# Mutating a minibinder against a Sphingobacterium DUF3347 protein

The target is a DUF3347 domain-containing protein from Sphingobacterium, possibly just one domain of it.

Target sequence: MKRMIILVLAPLFLMACQSGTTTNKTQSEDSVSSLKDTAEVSDSGNSSPIVTAYLDLGKSLYLQDQDKIIQAANTFAKVLKVQPADNTASQEELKDIQENTTENIQHILDSKDNLIHQREHYEIISQDIYDYIKLVGVQHTLYKFECKLSSKPQIWLSDTREVQNPYLGIEKKVCGTLTETLN

Starting minibinder: MSEKEKRLKKGAELYYNLPYELLRFLRELEEEFAEEYEEAEDKEELKEEYREEAKEILKDYPDNQEYILAYFMKRLKRELRKRGEGGEEEEEFE

Here is the predicted structure of the unmutated complex.
Amino acid sequence: MKRMIILVLAPLFLMACQSGTTTNKTQSEDSVSSLKDTAEVSDSGNSSPIVTAYLDLGKSLYLQDQDKIIQAANTFAKVLKVQPADNTASQEELKDIQENTTENIQHILDSKDNLIHQREHYEIISQDIYDYIKLVGVQHTLYKFECKLSSKPQIWLSDTREVQNPYLGIEKKVCGTLTETLN
Amino acid sequence: MSEKEKRLKKGAELYYNLPYELLRFLRELEEEFAEEYEEAEDKEELKEEYREEAKEILKDYPDNQEYILAYFMKRLKRELRKRGEGGEEEEEFE
């Protein structure tokens, strides 16, 4: 009845994978102003700014374009600063998710040209954004994908049914199974 | 901010700074816990079993271990809420 989970930990590699290259692509200016003027003023079925920024980052990782990855991550960090309204259900949990996602975004920003490390943090962000969506719901259909090339499947969310795996990128063989439709 | 909130915030920060493989293992434990929770005969024992597994994963981080474990336990409750299990278990731990 009780499942005993025994994990054999491989020796850790240290977190010395920080890129150390500083690309001041935090935008010399406030380049994301076009999307953040108001907190989702229109409810006519638009997506959350947080979800939109998450999806844009995933597409940039799929394309493997470092300039777009850094730009999308900067946009994402900015929209994450907008706190949930005081009357929002699960407000404290949402704030926690936003803070933790911001931490992972900072690791992506600090890792320019280290696509492997950026993708590691994106996978964690994907889990947190899924939690976010479970709390706030969706305004548009989203699709949860899974890639099981190893014993530890990687998940991501998409706004299309096309398999665009952000962990493998555009040049690799397609891997992704639709596991959930969120509507 | 209360001392409990400060400990959990520090725990979360440390949790997300773990090496990726450890972070993945902890997330996997959290999912498995939630999958087993409904059918567990002794839910408190199940929570303790998963806490001990996470503690073993964190054995090389003794200074940070208890902070990370506190946050890990909070994440176990989050996984239950995500699956719609038990309104009262929505509170922290009992």
């Amino acid at each position: 009845m009780k499942r005993m989970i025994i994990l054999v930990l491989a020796p850790l590699f240290l977190m010395a994978c920080q890129s150390g290259t500083t690309t001041n692509k935090t935008q010399s200016e406030d380049s994301v102003s076009s999307l953040k003027d108001t907190a989702e003023v229109s409810d006519s079925g638009n997506s959350s700014p947080i979800v939109t920024a998450y999806l844009d980052l995933g597409k940039s990782l799929y394309l493997q374009d470092q300039d777009k990855i850094i730009q999308a991550a900067n946009t994402f960090a900015k929209v994450l600063k907008v706190q949930p309204a005081d009357n929002t259900a699960s407000q404290e949990e949402l704030k926690d998710i936003q803070e933790n996602t911001t931490e992972n975004i900072q690791h992506i920003l600090d890792s320019k040209d280290n696509l492997i490390h950026q993708r590691e943090h994106y996978e964690i962000i994907s889990q947190d954004i899924y939690d976010y969506i479970k709390l706030v719901g969706v305004q548009h259909t989203l699709y949860k994908f899974e890639c099981k090339l190893s014993s530890k499947p990687q998940i991501w969310l998409s706004d299309t049914r096309e398999v665009q795996n952000p962990y493998l990128g555009i040049e690799k063989k397609v891997c992704g199974t639709l596991t959930e439709t969120l509507n | 901010m209360s001392e409990k909130e400060k400990r959990l915030k520090k725990g979360a920060e440390l949790y997300y700074n773990l090496p990726y493989e450890l972070l993945r293992f902890l997330r996997e434990l959290e999912e498995e816990f939630a999958e087993e929770y409904e059918e567990a005969e002794d839910k408190e024992e199940l929570k303790e079993e998963y806490r001990e597994e996470a503690k073993e994963i964190l054995k090389d981080y003794p200074d940070n271990q208890e902070y990370i474990l506190a946050y890990f336990m909070k994440r176990l409750k989050r996984e239950l809420r995500k699956r719609g299990e038990g309104g009262e278990e929505e509170e922290e731990f009992e």

All structures and binding outcomes here are computer predictions, not measurements.

## Round 1: Tyr16Phe + Asn17Tyr + Tyr20Phe + Lys74Ile

In the binder, Tyr16 rests against target Asn100 and Ile124, Asn17 hydrogen-bonds to target Glu103 and His107, Tyr20 lies on target Glu120 and Ile124, and Lys74 grazes target Asp96.

The result is a large predicted loss, and the binder has no reliable placement. Stripping several polar groups from this polar interface may be responsible, but no single mutation can be blamed.

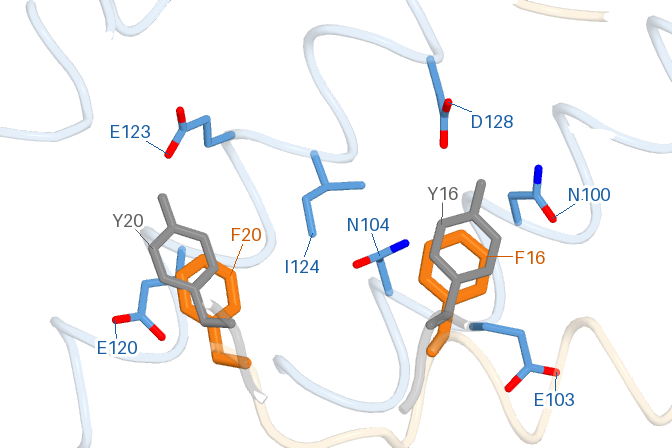
Tyr16Phe and Tyr20Phe near target Asn100, Glu103, Glu120 and Ile124, with old side chains gray, new ones orange and target residues blue. Throughout, dashed lines are the polar contacts of just the one model drawn; some don't hold up in repeat predictions, and the text doesn't count them.

## Round 2: Arg27Asp

Binder Arg27, on helix 2, hydrogen-bonds to target Gln127 and forms a salt bridge with target Asp128.

Computed binding goes down sharply. No dependable complex emerges, probably because the new carboxylate is repelled by Asp128. The starting design remains the best so far.

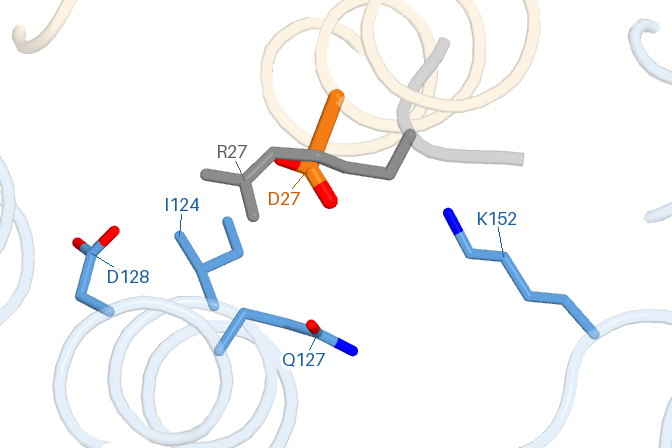
Arg27Asp with target Ile124, Gln127 and Asp128.

## Round 3: Ala12Arg

Binder Ala12, on helix 1, only brushes target Asn100.

Predicted affinity increases, and Arg12 is carried forward. It lies along target Glu99 and forms a salt bridge with it, so a long cationic side chain likely reaches an acid that alanine cannot. As the binder shifts, its Tyr16 gains contact with target Glu103 and Asn104 and its Tyr20 hydrogen-bonds to target Glu123, while its Asn17 releases Glu103.

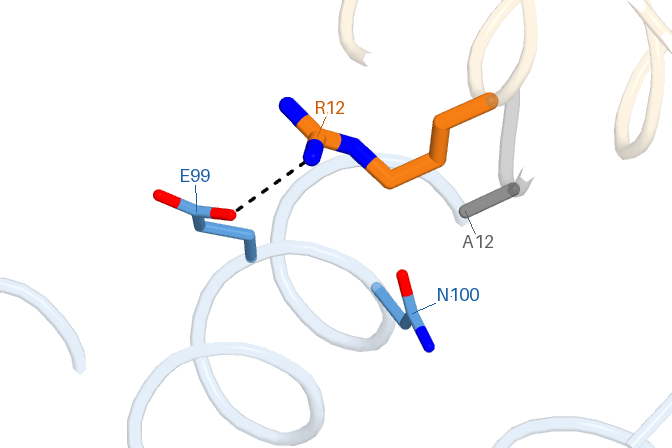
Ala12Arg with target Glu99 and Asn100.

## Round 4: Arg12Asn

This mutation replaces the binder arginine that now pairs with target Glu99.

The variant is expected to be a weaker binder, so Arg12 stays. Asn12 hydrogen-bonds to target Asn100 but leaves Glu99, and binder Arg24 loses a hydrogen bond to the backbone of target Pro153. A short, neutral amide seems a poor substitute for arginine's reach and charge.

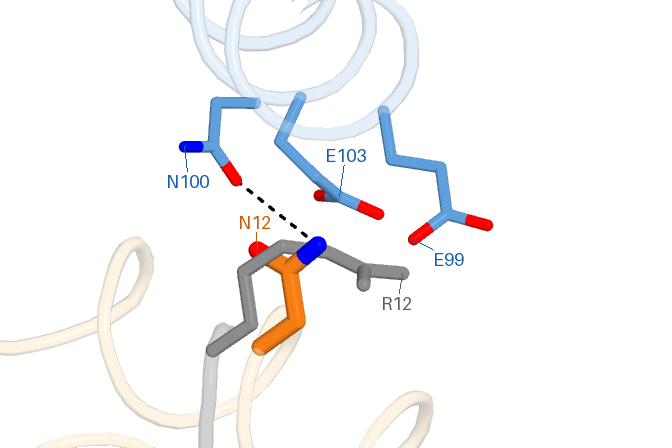
Arg12Asn with target Glu99, Asn100 and Glu103.

## Round 5: Glu32Gln

Binder Glu32, on helix 2, touches Met4 near the target's N-terminus.

Computed binding is essentially unchanged, and the mutation is not kept. Gln32 makes no lasting contact, which suggests that the one with Met4 contributes little.

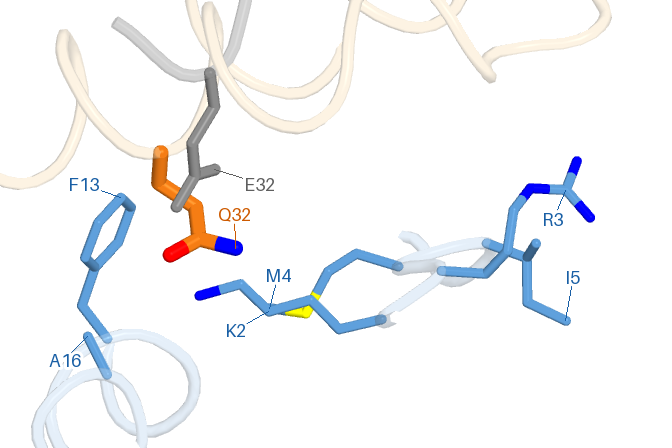
Glu32Gln with target Arg3, Met4 and Ile5.

## Round 6: Tyr16Ala + Leu22Tyr + Arg24Val + Ile57Pro

Binder Tyr16 hydrogen-bonds to target Asn100 and also touches target Glu103, Asn104 and Ile124. Binder Arg24 pairs with target Glu123 and contacts target Lys152 and Pro153. The binder's Leu22 and Ile57 have no persistent partners on the target.

Predicted affinity decreases steeply, leaving no trustworthy arrangement of the chains. Shrinking two well-connected side chains could explain this, as could a proline distorting helix 3. None of the mutations is kept.

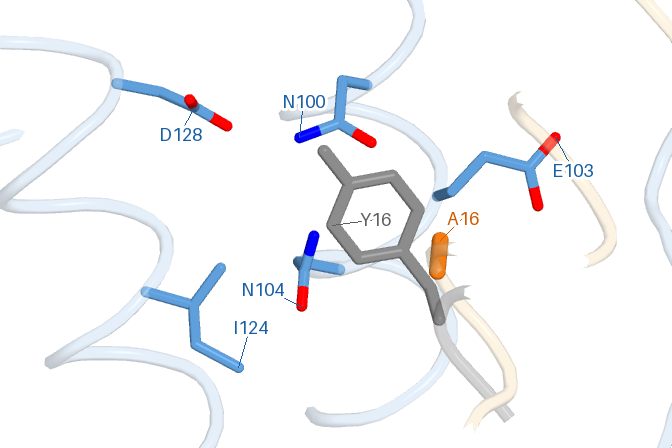
Tyr16Ala with target Asn100, Glu103, Asn104 and Ile124.

## Round 7: Glu13Lys

Binder Glu13, on helix 1, presses against target Glu103, putting like charges together.

The swap brings a predicted gain and joins the best design so far. Lys13 still lies against Glu103, so the benefit probably comes from replacing repulsion with a complementary charge.

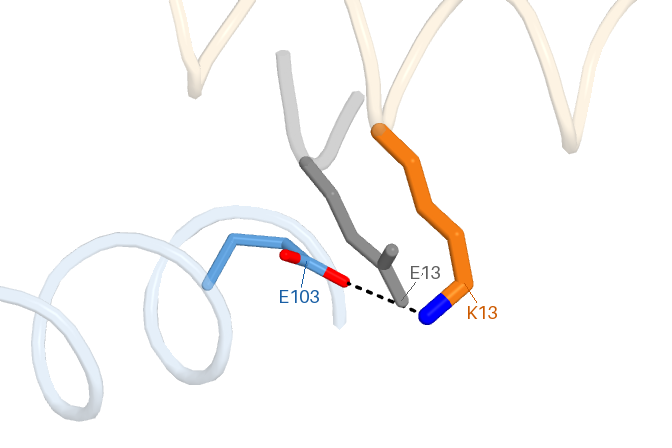
Glu13Lys with target Glu103.

## Round 8: Glu56Asp + Lys82Ala

Binder Glu56, on helix 3, skims target Leu7. Binder Lys82, on helix 4, leans on target Asp131 and forms a salt bridge with it.

This pair is expected to be a much weaker binder and is set aside. Asp56 has no stable contact, Ala82 only grazes target Lys134 and Leu135, and binder Tyr16 slips off target Glu103. The missing salt bridge is the likelier cause, though it is not tested alone.

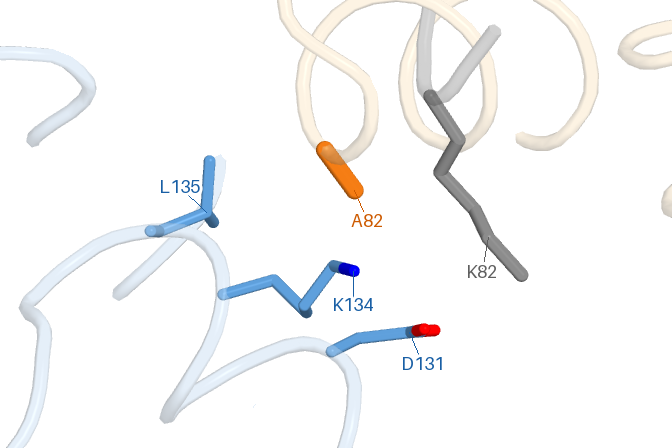
Lys82Ala with target Asp131, Lys134 and Leu135.

## Round 9: Tyr71Phe + Glu90Leu

Binder Tyr71, on helix 4, hydrogen-bonds to target Asn100. Binder Glu90, on helix 5, makes no regular contact with the target.

Computed binding goes up substantially, and both mutations are retained. Phe71 just brushes Asn100, and Leu90 has no steady partner. In the shifted complex, binder Arg12 gains a hydrogen bond to Asn100 and contact with target Glu103, while binder Arg27 loses its bonds to target Gln127 and Asp128. Removing the hydroxyl may free Asn100 for Arg12, and removing an acid may suit this acidic target face. The two effects cannot be separated.

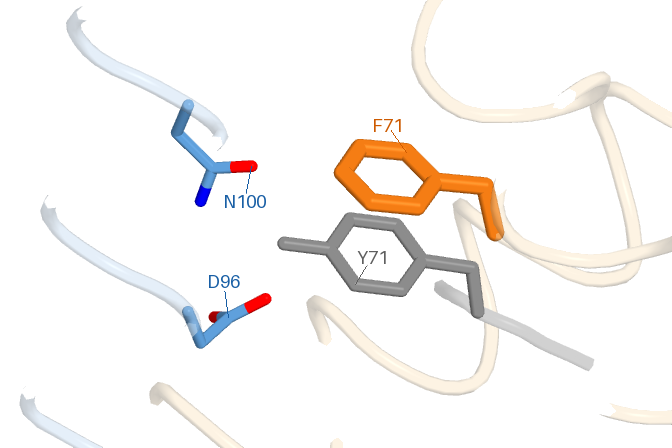
Tyr71Phe with target Asp96 and Asn100.

## Round 10: Tyr20Met

Binder Tyr20, on helix 2, rests on target Glu120 and hydrogen-bonds to target Glu123.

Predicted affinity holds about level, so tyrosine stays. Met20 nestles against target Glu120, His121 and Ile124, and binder Arg27 recovers its bonds to target Gln127 and Asp128. These contacts may simply offset the lost hydrogen bond.

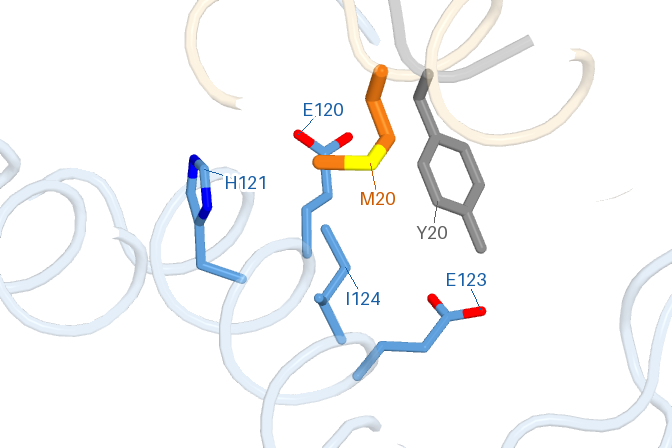
Tyr20Met with target Glu120, His121, Glu123 and Ile124.

## Round 11: Tyr20Phe + Leu22Asn + Phe25Ala + Phe71Leu

Binder Tyr20 contacts target Glu120 and Glu123, and binder Phe71 lightly touches target Asn100. The binder's Leu22 and Phe25 do not consistently reach the target.

There is no clear predicted gain or loss, and the set is not adopted. Phe20 lies on target Glu120 and Ile124, while the other new residues make no lasting contact. Position 20 apparently can do without its hydroxyl.

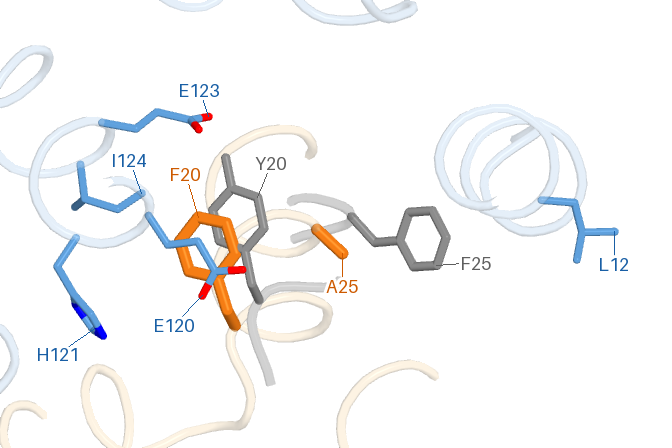
Tyr20Phe and Phe25Ala with target Leu12, Glu120, Glu123 and Ile124.

## Round 12: Arg12Lys + Glu28Lys + Glu31Lys + Lys74Glu

Binder Arg12 now pairs with target Asp96 and Glu99 and contacts target Asn100 and Glu103. Binder Glu31 forms a salt bridge with target Lys152, as binder Lys74 does with Asp96. Binder Glu28 has no fixed partner.

A large predicted loss follows, with no convincing bound position, and the set is dropped. The reversals at 31 and 74 plausibly turn attraction into repulsion. Lysine at 12 also lacks arginine's broad hydrogen-bonding group, but its share is unknown.

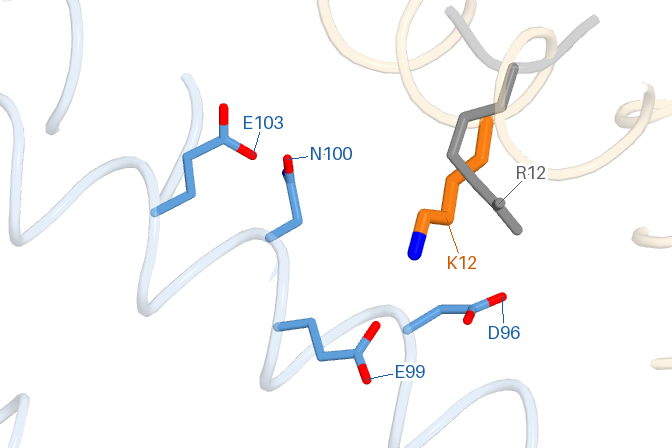
Arg12Lys with target Asp96, Glu99, Asn100 and Glu103.

## Round 13: Tyr20Met + Arg75Glu

Binder Tyr20 sits against target Glu120 and Glu123, while binder Arg75, on helix 4, scarcely reaches target Asn100.

Computed binding stays about where it was, and neither mutation is kept. Met20 touches target Glu120 and Ile124, and Glu75 hydrogen-bonds to Asn100, but binder Arg12 loses its salt bridge to target Asp96. The new contacts may merely replace old ones.

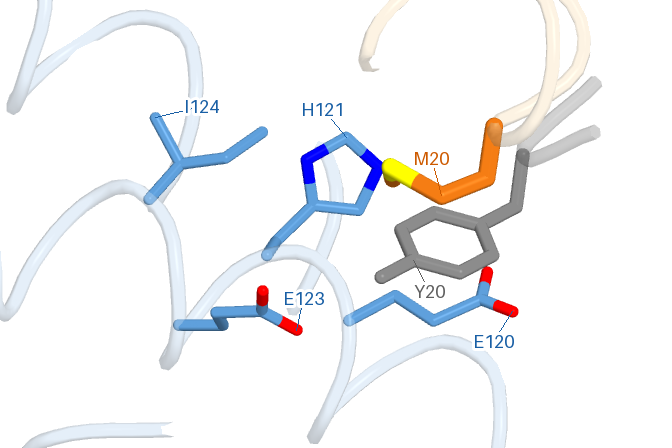
Tyr20Met with target Glu120, Glu123 and Ile124.

## Round 14: Lys13Arg + Glu49Ile + Phe71Leu + Lys82Arg

The binder's Lys13, Glu49 and Lys82 form salt bridges with the target's Glu103, Arg3 and Asp131, respectively. Lys13 is also near the like-charged target Lys25, and binder Phe71 grazes target Asn100.

Predicted affinity decreases, so the best design so far stands. Arg82 keeps Asp131 and adds a hydrogen bond to target Gln127, and Leu71 still grazes Asn100. However, Arg13 touches Glu103 without a salt bridge, Ile49 leaves Arg3, and binder Lys74 loses its pairing with target Asp96. Together, these lost ion pairs may outweigh the added bond.

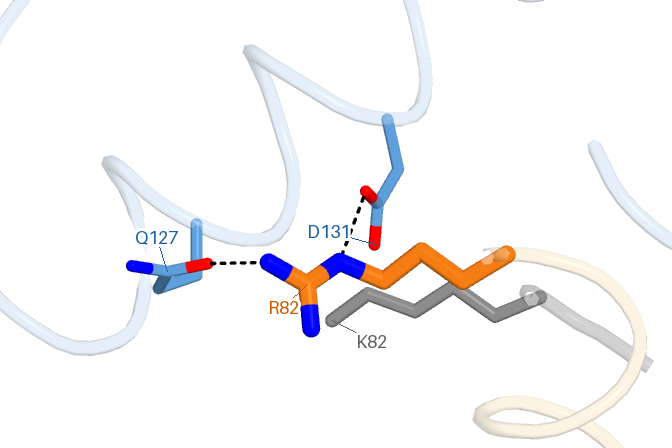
Lys82Arg with target Gln127 and Asp131.

## Round 15: Tyr20Phe + Glu31Ile + Phe71Val + Lys74Arg

Binder Tyr20 meets target Glu120 and Glu123, and binder Phe71 skims target Asn100. The binder's Glu31 and Lys74 pair with the target's Lys152 and Asp96, respectively.

The variant is expected to bind about as well and is not adopted. Phe20 covers target Glu120, Glu123 and Ile124, Arg74 preserves the Asp96 bridge, and Ile31 and Val71 lose contact. Binder Arg12 lets go of target Glu99 and Glu103, but binder Arg75 pairs with target Asp128, perhaps compensating.

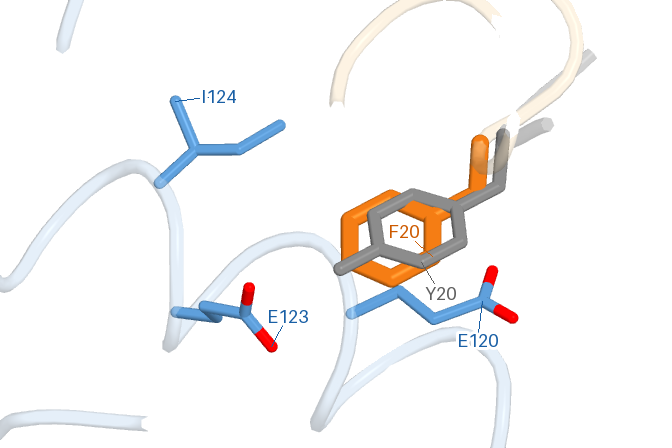
Tyr20Phe with target Glu120, Glu123 and Ile124.

## Round 16: Asn17Asp + Tyr20Met + Arg27Met + Glu92Asn

Binder Asn17 rests on target His107, binder Tyr20 contacts target Glu120 and Glu123, and binder Arg27 lies on target Ile124. Binder Glu92, on helix 5, has no regular target partner.

Computed binding goes up, and all these mutations are carried forward. Asp17 hydrogen-bonds to His107, Met20 fits against target Glu120, His121 and Ile124, and Met27 stays on Ile124. Asn92 makes no steady contact, and binder Lys13 loses its salt bridge to target Glu103.

A carboxylate is a good partner for histidine, and flexible, nonpolar methionines suit isoleucine. Since Tyr20Met alone made no clear difference, the gain probably depends on the other mutations or on the combination.

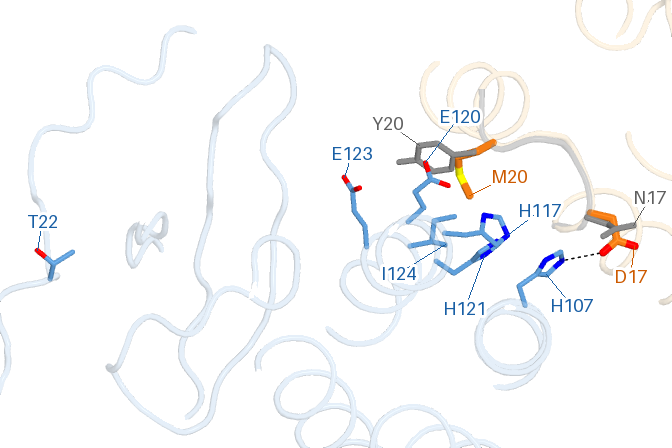
Tyr20Met and Asn17Asp with target His107, Glu120, His121 and Ile124.

## Round 17: Arg12His + Tyr50Val + Lys74Asn + Arg81Tyr

Binder Arg12 bridges target Asp96 and Glu99 while touching target Asn100 and Glu103. The binder's Lys74 and Arg81 lie against the target's Asp96 and Glu93, respectively, and binder Tyr50 has no lasting contact.

Predicted affinity decreases greatly, and the set is discarded. His12 keeps the contacts with Glu99, Asn100 and Glu103 but forms no salt bridges, and the other new residues have no stable partners. Withdrawing so much positive charge from an acidic helix is a likely cause.

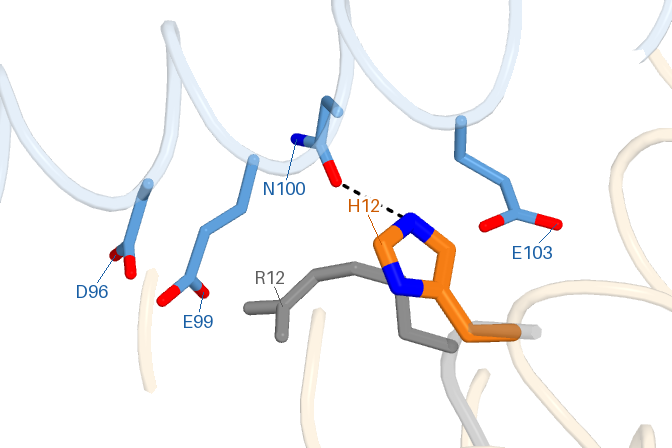
Arg12His with target Asp96, Glu99, Asn100 and Glu103.

## The resulting design

The best design overall comes from round 16 and carries Ala12Arg + Glu13Lys + Asn17Asp + Tyr20Met + Arg27Met + Tyr71Phe + Glu90Leu + Glu92Asn. It is expected to be a much stronger binder than the start, and its interface is modelled with confidence.

Its sequence: MSEKEKRLKKGRKLYYDLPMELLRFLMELEEEFAEEYEEAEDKEELKEEYREEAKEILKDYPDNQEYILAFFMKRLKRELRKRGEGGEELENFE

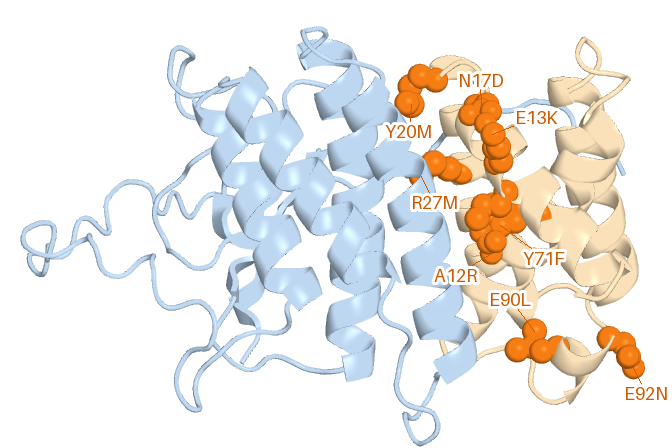
The whole final complex, with the target pale blue, the binder pale orange and side chains that differ from the start as orange spheres.

## What the predictions favor

The predictions favor positive charge facing the target's acidic helices. The clearest single mutations place arginine at binder position 12, reaching target Glu99 and eventually Asp96, and lysine at 13, beside target Glu103. Basic side chains at binder positions 24, 74, 78, 81 and 82 meet target Glu123, Asp96, Asp128, Glu93 and Asp131, respectively, though their individual worth is untested.

Between these charges, binder Tyr16 spans target Asn100, Glu103 and Asn104, and the binder's Met20, Leu23 and Met27 cover target Ile124. Position 20 accepts tyrosine, phenylalanine or methionine. At binder position 71, the favored designs have a nonpolar residue that leaves target Asn100 to Arg12. Acids fit where the target offers a partner, as with binder Asp17 at target His107, binder Glu31 at target Lys152 and binder Glu36 at target Arg3.

The predictions argue against acids at binder positions 13 and 27 and against a short, neutral residue at 12. Less certainly, because the evidence comes from combined mutations, they also disfavor shrinking the binder's Tyr16, Arg24 or Lys82 and reversing the charges at 31 and 74.